# Antibody variants against an anti-sigma factor antagonist

The target was the anti-sigma factor antagonist from Ectothiorhodospiraceae.

Target sequence: MQVNEETIDGVLVVSPAGRLDSNTSPEFEAHLFQRMEEHPSLVIRFGDVDYISSAGLRVMLMTAKKVKQNGGRLVLCEIGDPIREVFEISGFLTILEVCDDPRGAVERVNA

Starting antibody Fv, numbered sequentially along each chain: VH: QVQLVQSGAEVKKPGASVKVSCKAFGYLSIIDQIHWVRQAPGQGLEWVGWININIGAKNYAQKFQGRVTMTRDTSISTAYMELSRLRSDDTAVYYCARLDFALQALDIWGQGTMVTVSS VL: DIQMTQSPSSVSASVGDRVTIACRASESDEKYVNWYQQRPGKAPQLLIYATSKLQSGVPSRFSGSGSGTDFTLTINSLQPEDFATYYCQQIQIYTATFGGGTKLEIK

Modelled complex:
């Protein structure tokens, strides 16, 4: 799974691409947790994510818990309709912060 | 540390409904699910569906769609499963189990509720 | 929906034996399988999650492995308390699926 990064207004913005499933989730989780050692807050762009499984949802949960432990914020953005449906059915939209675009997400992190 | 305690055994006639409760003692993560699984005598485990007590999200196995209703009461941390239009082949032990969302597994089970459907 | 097929449906073995139970998924959608033990008259208990990770308190004689569509549970040095029925399971986004079970009888 390809993962791109950028920094916007001091906030690490992570952009995974492709599938977030049982095959790709262990590497993605390891990557996020390593980056959180230096970055207490994160924005994740889902714009290039076309599939998420239960394994991928677990990574989002573990990341959100770790960020909260670090005193930071996790905001997700650019969630396409198929991924949004998974979040809705699983109940994730009630516990994860979601924005439309990365600028709004960064503003929430820095607020 | 989480415990699930179910309501007592029930005897019902065909055509009736049954409502089984599952009370959670201890902490449930906001995204944890309560799954309902039944087991007819001498048979394997059959998944019925799940409900999240905190959020109210739910999903049912296709076989039970239209006959099962899952509800919850957040104030007493309790999930309910109601099965209507009972038949003799609904005779089973009905379990509730917590899905630990981080483990992606049913790690804590209730003691089971025997439901007997007989004329 | 994914189907989970367990084999064998029953096995007889002696204390001290090594027993292997197989579980096959009809599709390779998810790569993780859970294993449960159910003793007669008791609720199931989680043994293994994420294919190979032992739940807390489970003896090290239990192990799980597998990938793709093929998964196994292995019990090394079978003990009298291991007499039970064993179920594999996958959790999907919207559903859960159990295998048909394997009854382990001690000779």
């Amino acid at each position: 799974m390809q993962v791109n990064e950028e920094t916007i207004d001091g906030v690490l913005v992570v952009s995974p691409a492709g599938r977030l499933d049982s095959n790709t989730s262990p590497e993605f989780e390891a990557h996020l947790f390593q980056r959180m050692e230096e970055h207490p807050s994160l924005v994740i762009r889902f714009g290039d994510v076309d599939y998420i499984s239960s394994a991928g949802l677990r990574v989002m949960l573990m990341t959100a818990k770790k960020v909260k432990q670090n005193g930071g914020r996790l905001v997700l953005c650019e969630i396409g309709d198929p991924i949004r449906e998974v979040f809705e059915i699983s109940g994730f939209l009630t516990i994860l912060e979601v924005c439309d675009d990365p600028r709004g997400a960064v503003e929430r992190v820095n607020a | 540390q989480v415990q699930l305690v179910q309501s007592g055994a029930e005897v019902k006639k065909p055509g009736a409904s049954v409502k089984v409760s599952c009370k959670a003692f201890g902490y449930l993560s906001i995204i944890d699910q309560i799954h309902w699984v039944r087991q007819a005598p001498g048979q394997g485990l059959e998944w019925v569906g799940w409900i999240n007590i905190n959020i109210g999200a739910k999903n049912y196995a296709q076989k039970f769609q239209g006959r099962v209703t899952m509800t919850r009461d957040t104030s007493i941390s309790t999930a309910y499963m109601e099965l209507s239009r009972l038949r003799s082949d609904d005779t089973a032990v009905y379990y509730c189990a917590r899905l630990d969302f981080a483990l992606q597994a049913l790690d804590i089970w209730g003691q089971g509720t025997m439901v007997t459907v007989s004329s | 929906d994914i189907q989970m097929t367990q084999s064998p449906s029953s096995v007889s073995a002696s204390v001290g034996d090594r027993v292997t139970i197989a579980c096959r998924a009809s599709e390779s959608d998810e790569k993780y399988v859970n294993w449960y033990q159910q003793r007669p008259g008791k609720a199931p208990q989680l043994l293994i999650y994420a294919t190979s990770k032992l739940q807390s308190g489970v003896p090290s004689r239990f192990s799980g492995s597998g990938s793709g569509t093929d998964f196994t549970l292995t019990i090394n040095s079978l003990q009298p308390e291991d007499f039970a029925t064993y179920y594999c399971q996958q959790i999907q986004i919207y559903t859960a699926t159990f295998g048909g079970g394997t009854k382990l009888e001690i000779k």

All structures and effects on binding were computed rather than measured, and may be mistaken.

## Heavy CDR-H2 and the light-chain loops

The first mutant carried heavy A57->S, in CDR-H2, where the alanine had only grazed target I89. Computed binding went up. The serine formed a hydrogen bond to the backbone of target I89, while heavy I30 lost its contact with target I95. A small hydroxyl group probably suited this site because it could reach the target's main chain while adding little bulk. This mutant became the working design.

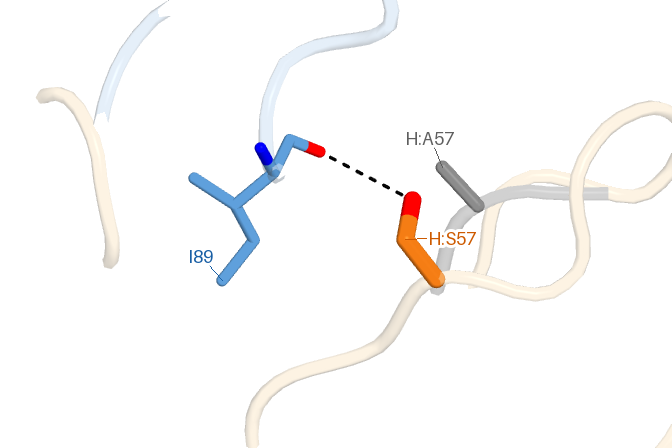
Heavy A57->S beside target I89, with the old side chain in gray, the new one in orange and the target in blue. Dashes in these pictures mark polar contacts in a single prediction; the discussion ignores those that don't recur across predictions.

Light I91->R replaced a CDR-L3 isoleucine that lay at the edge of contact with target S54. Computed binding was essentially unchanged, and the edit was not kept. The arginine made a backbone hydrogen bond to target S54, but heavy Q104 lost its own hydrogen bond to that serine, so one interaction may simply have replaced another.

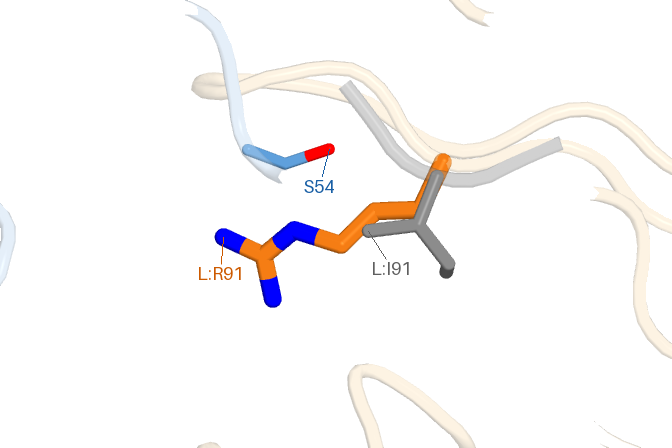
Light I91->R, shown with target S54.

In CDR-H2, heavy I55->T altered a residue that rested against target G91. The mutant was a poorer predicted binder, so isoleucine stayed. No reliable pose was obtained from which to read new contacts. Glycine leaves the neighbouring backbone exposed, and the smaller, more polar threonine may have covered that surface less well.

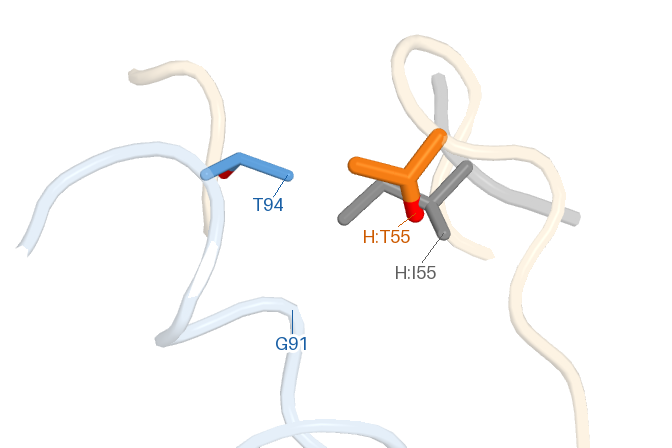
Heavy I55->T near target G91 and T94.

Light Y32->M exchanged a CDR-L1 tyrosine, which lay against target A55, for a flexible nonpolar side chain. Computed binding stayed about level, and the working design was left as it was. The methionine touched target S22 instead, which suggested a trade between contacts of similar value.

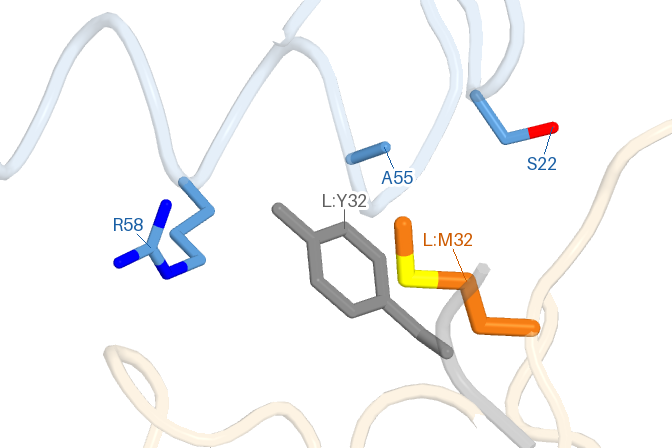
Light Y32->M with target S22, A55 and R58.

Light I93->F put an aromatic ring in CDR-L3, where the isoleucine nestled among target S53, S54, L57 and V86. Computed binding went down, and the edit was set aside. The complex could not be modelled with confidence, although a plausible explanation was that the larger, rigid ring did not fit a space that isoleucine already filled.

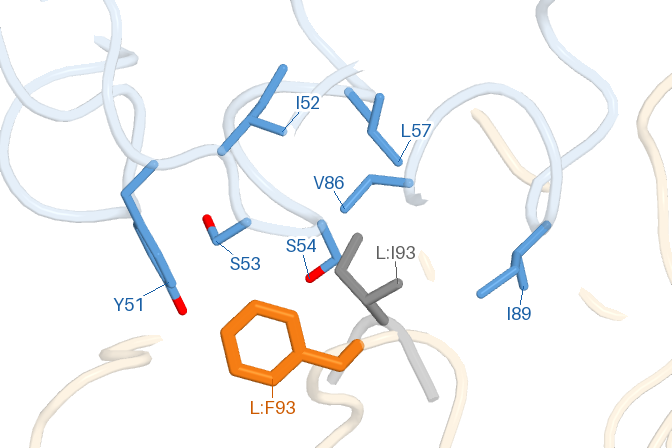
Light I93->F among target residues including S53, S54, L57 and V86.

With light Y32->L, the tyrosine that contacted target A55 gave way to a branched aliphatic residue. This mutant was neither a better nor a poorer predicted binder, and tyrosine was retained. Like methionine, leucine settled against target S22. Together, the two edits implied that neither the ring nor its hydroxyl was essential here.

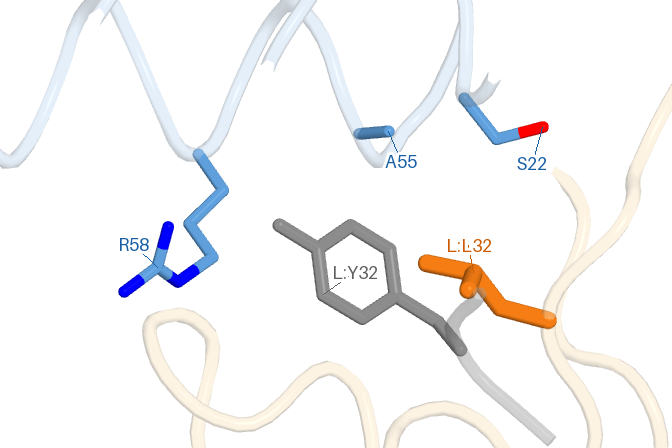
Light Y32->L with target S22, A55 and R58.

## The heavy-chain loops and the target helices

Heavy F101->W enlarged a CDR-H3 aromatic residue that contacted target L57, L61, S90 and F92. Computed binding went up sharply, and the edit entered the working design. The tryptophan kept target L57 and F92 and reached S54 in place of L61 and S90. Nearby, heavy Q104 shifted its packing from target S54 to R58, and light E30 gained hydrogen bonds to the side chain and backbone of target S54. The broader indole ring probably spanned the surface between the hydrophobic patch and that serine more fully, though the neighbouring adjustments may also have contributed.

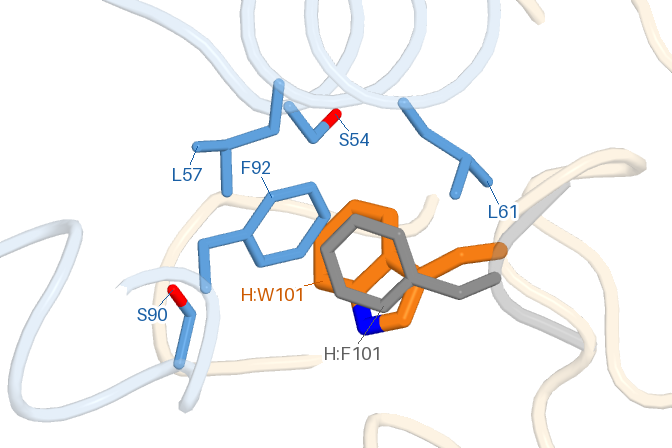
Heavy F101->W among target S54, L57, L61, S90 and F92.

Heavy I55->R introduced a long, charged side chain where isoleucine now touched target G91 and T94. The result was a far poorer predicted binder, which was not carried forward. The arginine still met target G91 and hydrogen-bonded to the backbone of target E88, and heavy I31 also reached target G91. However, heavy S57 lost its bond to target I89, and light Y94 lost contact with target V86. Accommodating arginine apparently disturbed more useful interactions. As with threonine, a more polar residue seemed ill suited to this site.

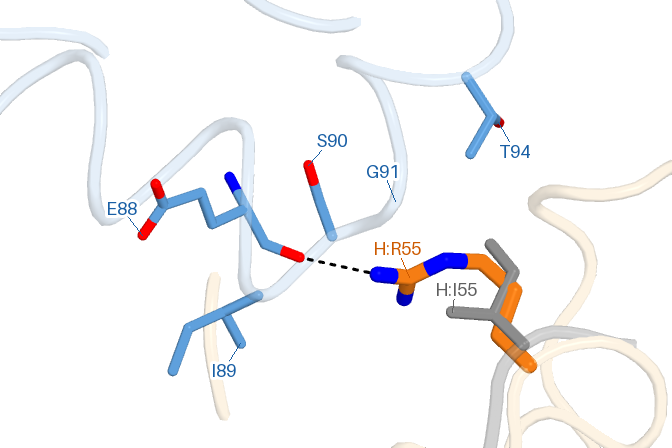
Heavy I55->R beside target E88, I89, S90, G91 and T94.

In CDR-H1, heavy I30->P replaced an isoleucine that leaned on target T94. The mutant was a better predicted binder and became the working design. The proline lay against target I95, while heavy I55 lost its contacts with target G91 and T94. These changes did not by themselves explain the gain; proline restricts the backbone and may have held the loop in a favorable shape.

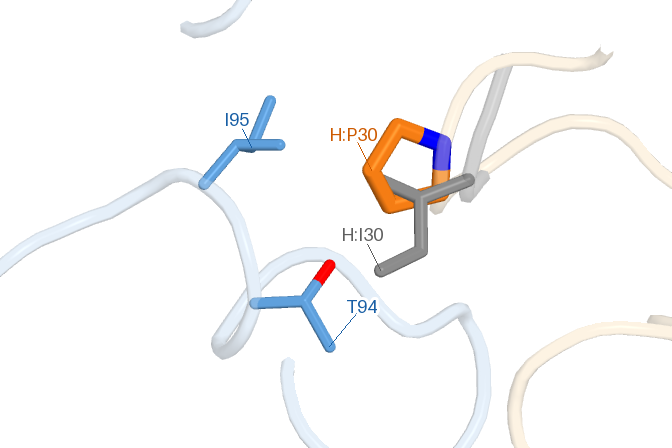
Heavy I30->P next to target T94 and I95.

The adjacent edit, heavy I31->Y, changed a residue in contact with target L61, G91, F92 and I95. Computed binding went down steeply, and isoleucine was kept. The mutant's placement on the target was too uncertain to interpret, but tyrosine may have been too bulky for this largely hydrophobic site.

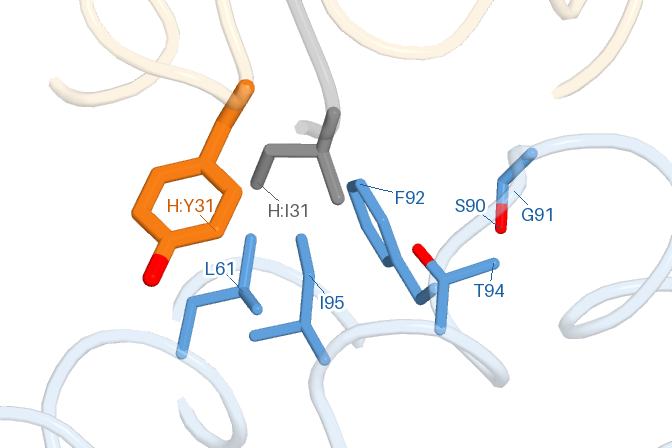
Heavy I31->Y with target residues including L61, G91, F92 and I95.

Heavy Q104->I removed a CDR-H3 amide that hydrogen-bonded to target S54, from a side chain that also lay along target R58. Computed binding went up, and the edit was adopted. The isoleucine packed against both target residues without the hydrogen bond. Nonpolar contact, perhaps with the aliphatic stem of the arginine, seemed to be worth more than a polar bond that had to compete with water.

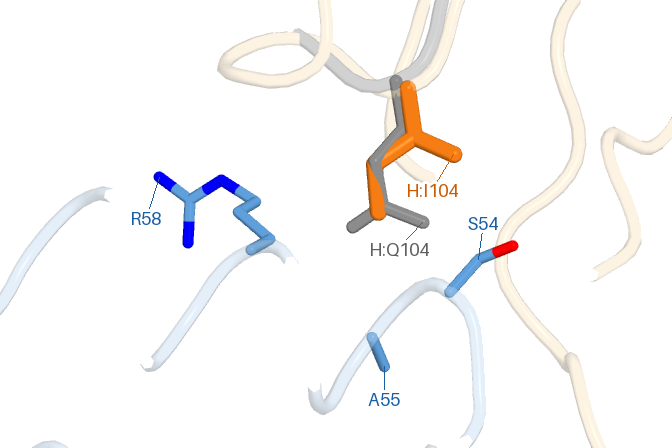
Heavy Q104->I beside target S54, A55 and R58.

## The light chain around target S22 and S54

Light I91->F altered a residue that by then made a backbone hydrogen bond to target S54. Computed binding scarcely moved, and the edit was dropped. The phenylalanine only brushed that serine, light E30 lost its hydrogen bonds to it, and light D29 lost a salt bridge with target R19. The contacts did not explain why these losses cost so little.

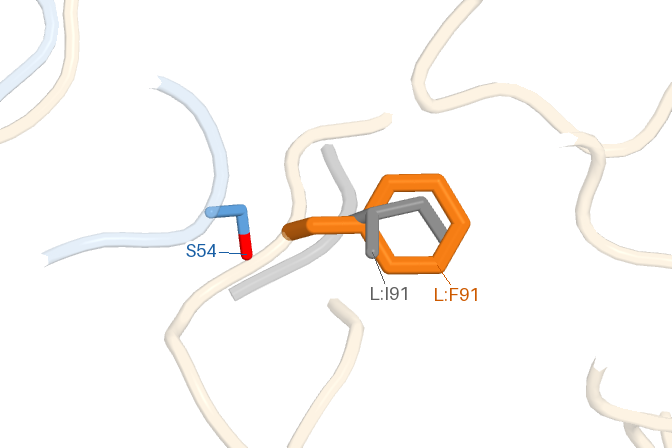
Light I91->F, shown with target S54.

Light K31->S shortened a CDR-L1 lysine that rested on target S22, made a backbone hydrogen bond to it and also bonded to target N23. The mutant was a comparable predicted binder, so lysine remained. The serine hydrogen-bonded to target S54, and its neighbours changed partners. Light D29 gave up its salt bridge with target R19 and moved its backbone bond from target S22 to Y51. Light E30 lost its bond to the backbone of target S54 and came up against the similarly charged target D21. This polar loop appeared to have more than one arrangement of similar merit.

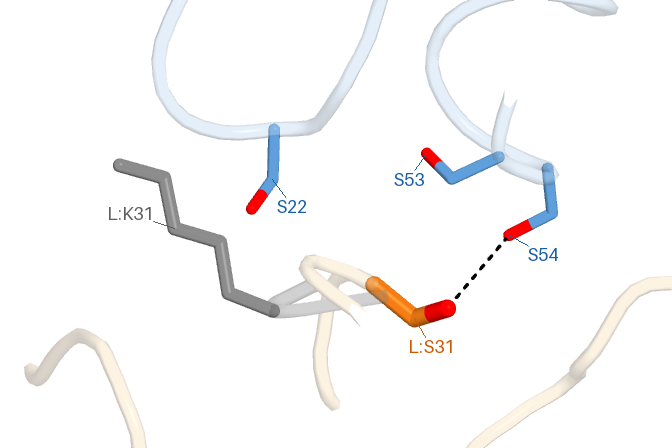
Light K31->S with target S22, S53 and S54, the old binder superimposed on the new pose.

## Heavy CDR-H1 and the surface around target I95

Heavy I31->E placed an acidic residue where isoleucine touched target L61, F92 and I95. Computed binding held roughly steady, and the working design was unchanged. The glutamate kept target F92 and I95 but not L61, and heavy I55 regained contact with target G91. Its methylene groups may have supplied the packing while its charge faced solvent. Set beside the tyrosine mutant, this suggested that bulk mattered more than polarity here.

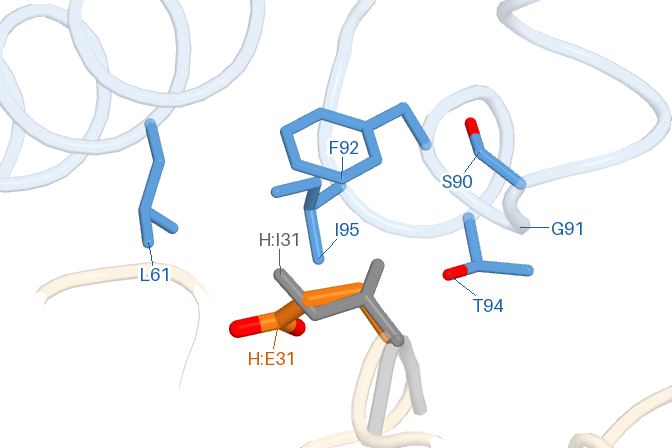
Heavy I31->E with target residues including L61, F92 and I95.

Heavy P30->Q replaced the proline lying against target I95. There was no appreciable change in computed binding, and proline was retained. The glutamine touched target T94, as the original isoleucine had. Since a flexible residue did about as well as proline, rigidity was unlikely to be the whole explanation for the earlier gain; removing the beta-branched isoleucine may have mattered more.

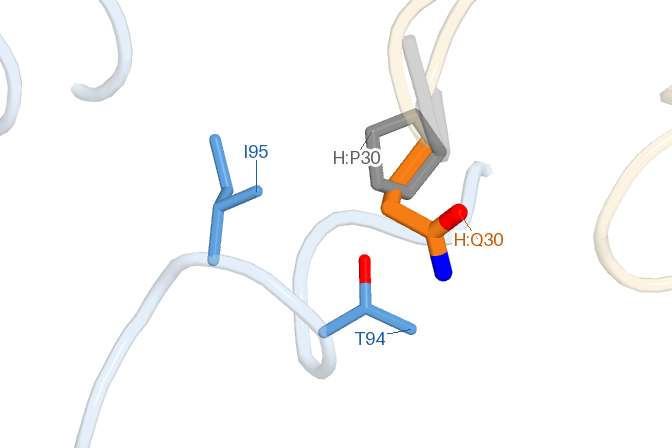
Heavy P30->Q next to target T94 and I95.

## The interface as a whole

The best design overall carried heavy I30->P/A57->S/F101->W/Q104->I and an unchanged light chain. It was a far better predicted binder than the starting antibody, and its interface was modelled with confidence.

Final sequence: VH: QVQLVQSGAEVKKPGASVKVSCKAFGYLSPIDQIHWVRQAPGQGLEWVGWININIGSKNYAQKFQGRVTMTRDTSISTAYMELSRLRSDDTAVYYCARLDWALIALDIWGQGTMVTVSS VL: DIQMTQSPSSVSASVGDRVTIACRASESDEKYVNWYQQRPGKAPQLLIYATSKLQSGVPSRFSGSGSGTDFTLTINSLQPEDFATYYCQQIQIYTATFGGGTKLEIK

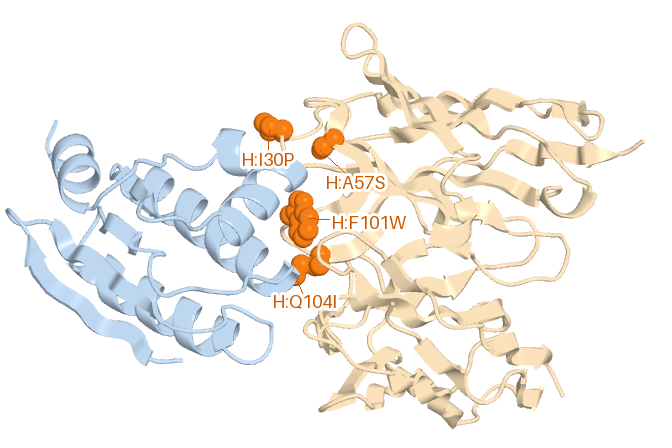
The whole final complex, with the target in pale blue, the binder in pale orange and side chains that differ from the start as orange spheres.

The predictions favored closely fitted nonpolar side chains against the target helices. Tryptophan at heavy 101, over target S54, L57 and F92, gave the largest gain. It was accompanied by isoleucines at heavy 104 against target S54 and R58, at heavy 31 against target L61, F92 and I95, and at light 93 against target S53, L57 and V86. Heavy W50 and light Y94 covered target I89, whose backbone was best met by a small hydrogen-bonding residue, serine, at heavy 57. Proline or glutamine suited heavy 30.

Light D29, E30 and K31 supplied polar contacts to target R19, S22, N23, Y51, S53 and S54, although the edits tried at light 31, 32 and 91 made little difference to computed binding. The predictions disfavored the aromatic replacements at heavy 31 and light 93, and threonine or arginine in place of isoleucine at heavy 55.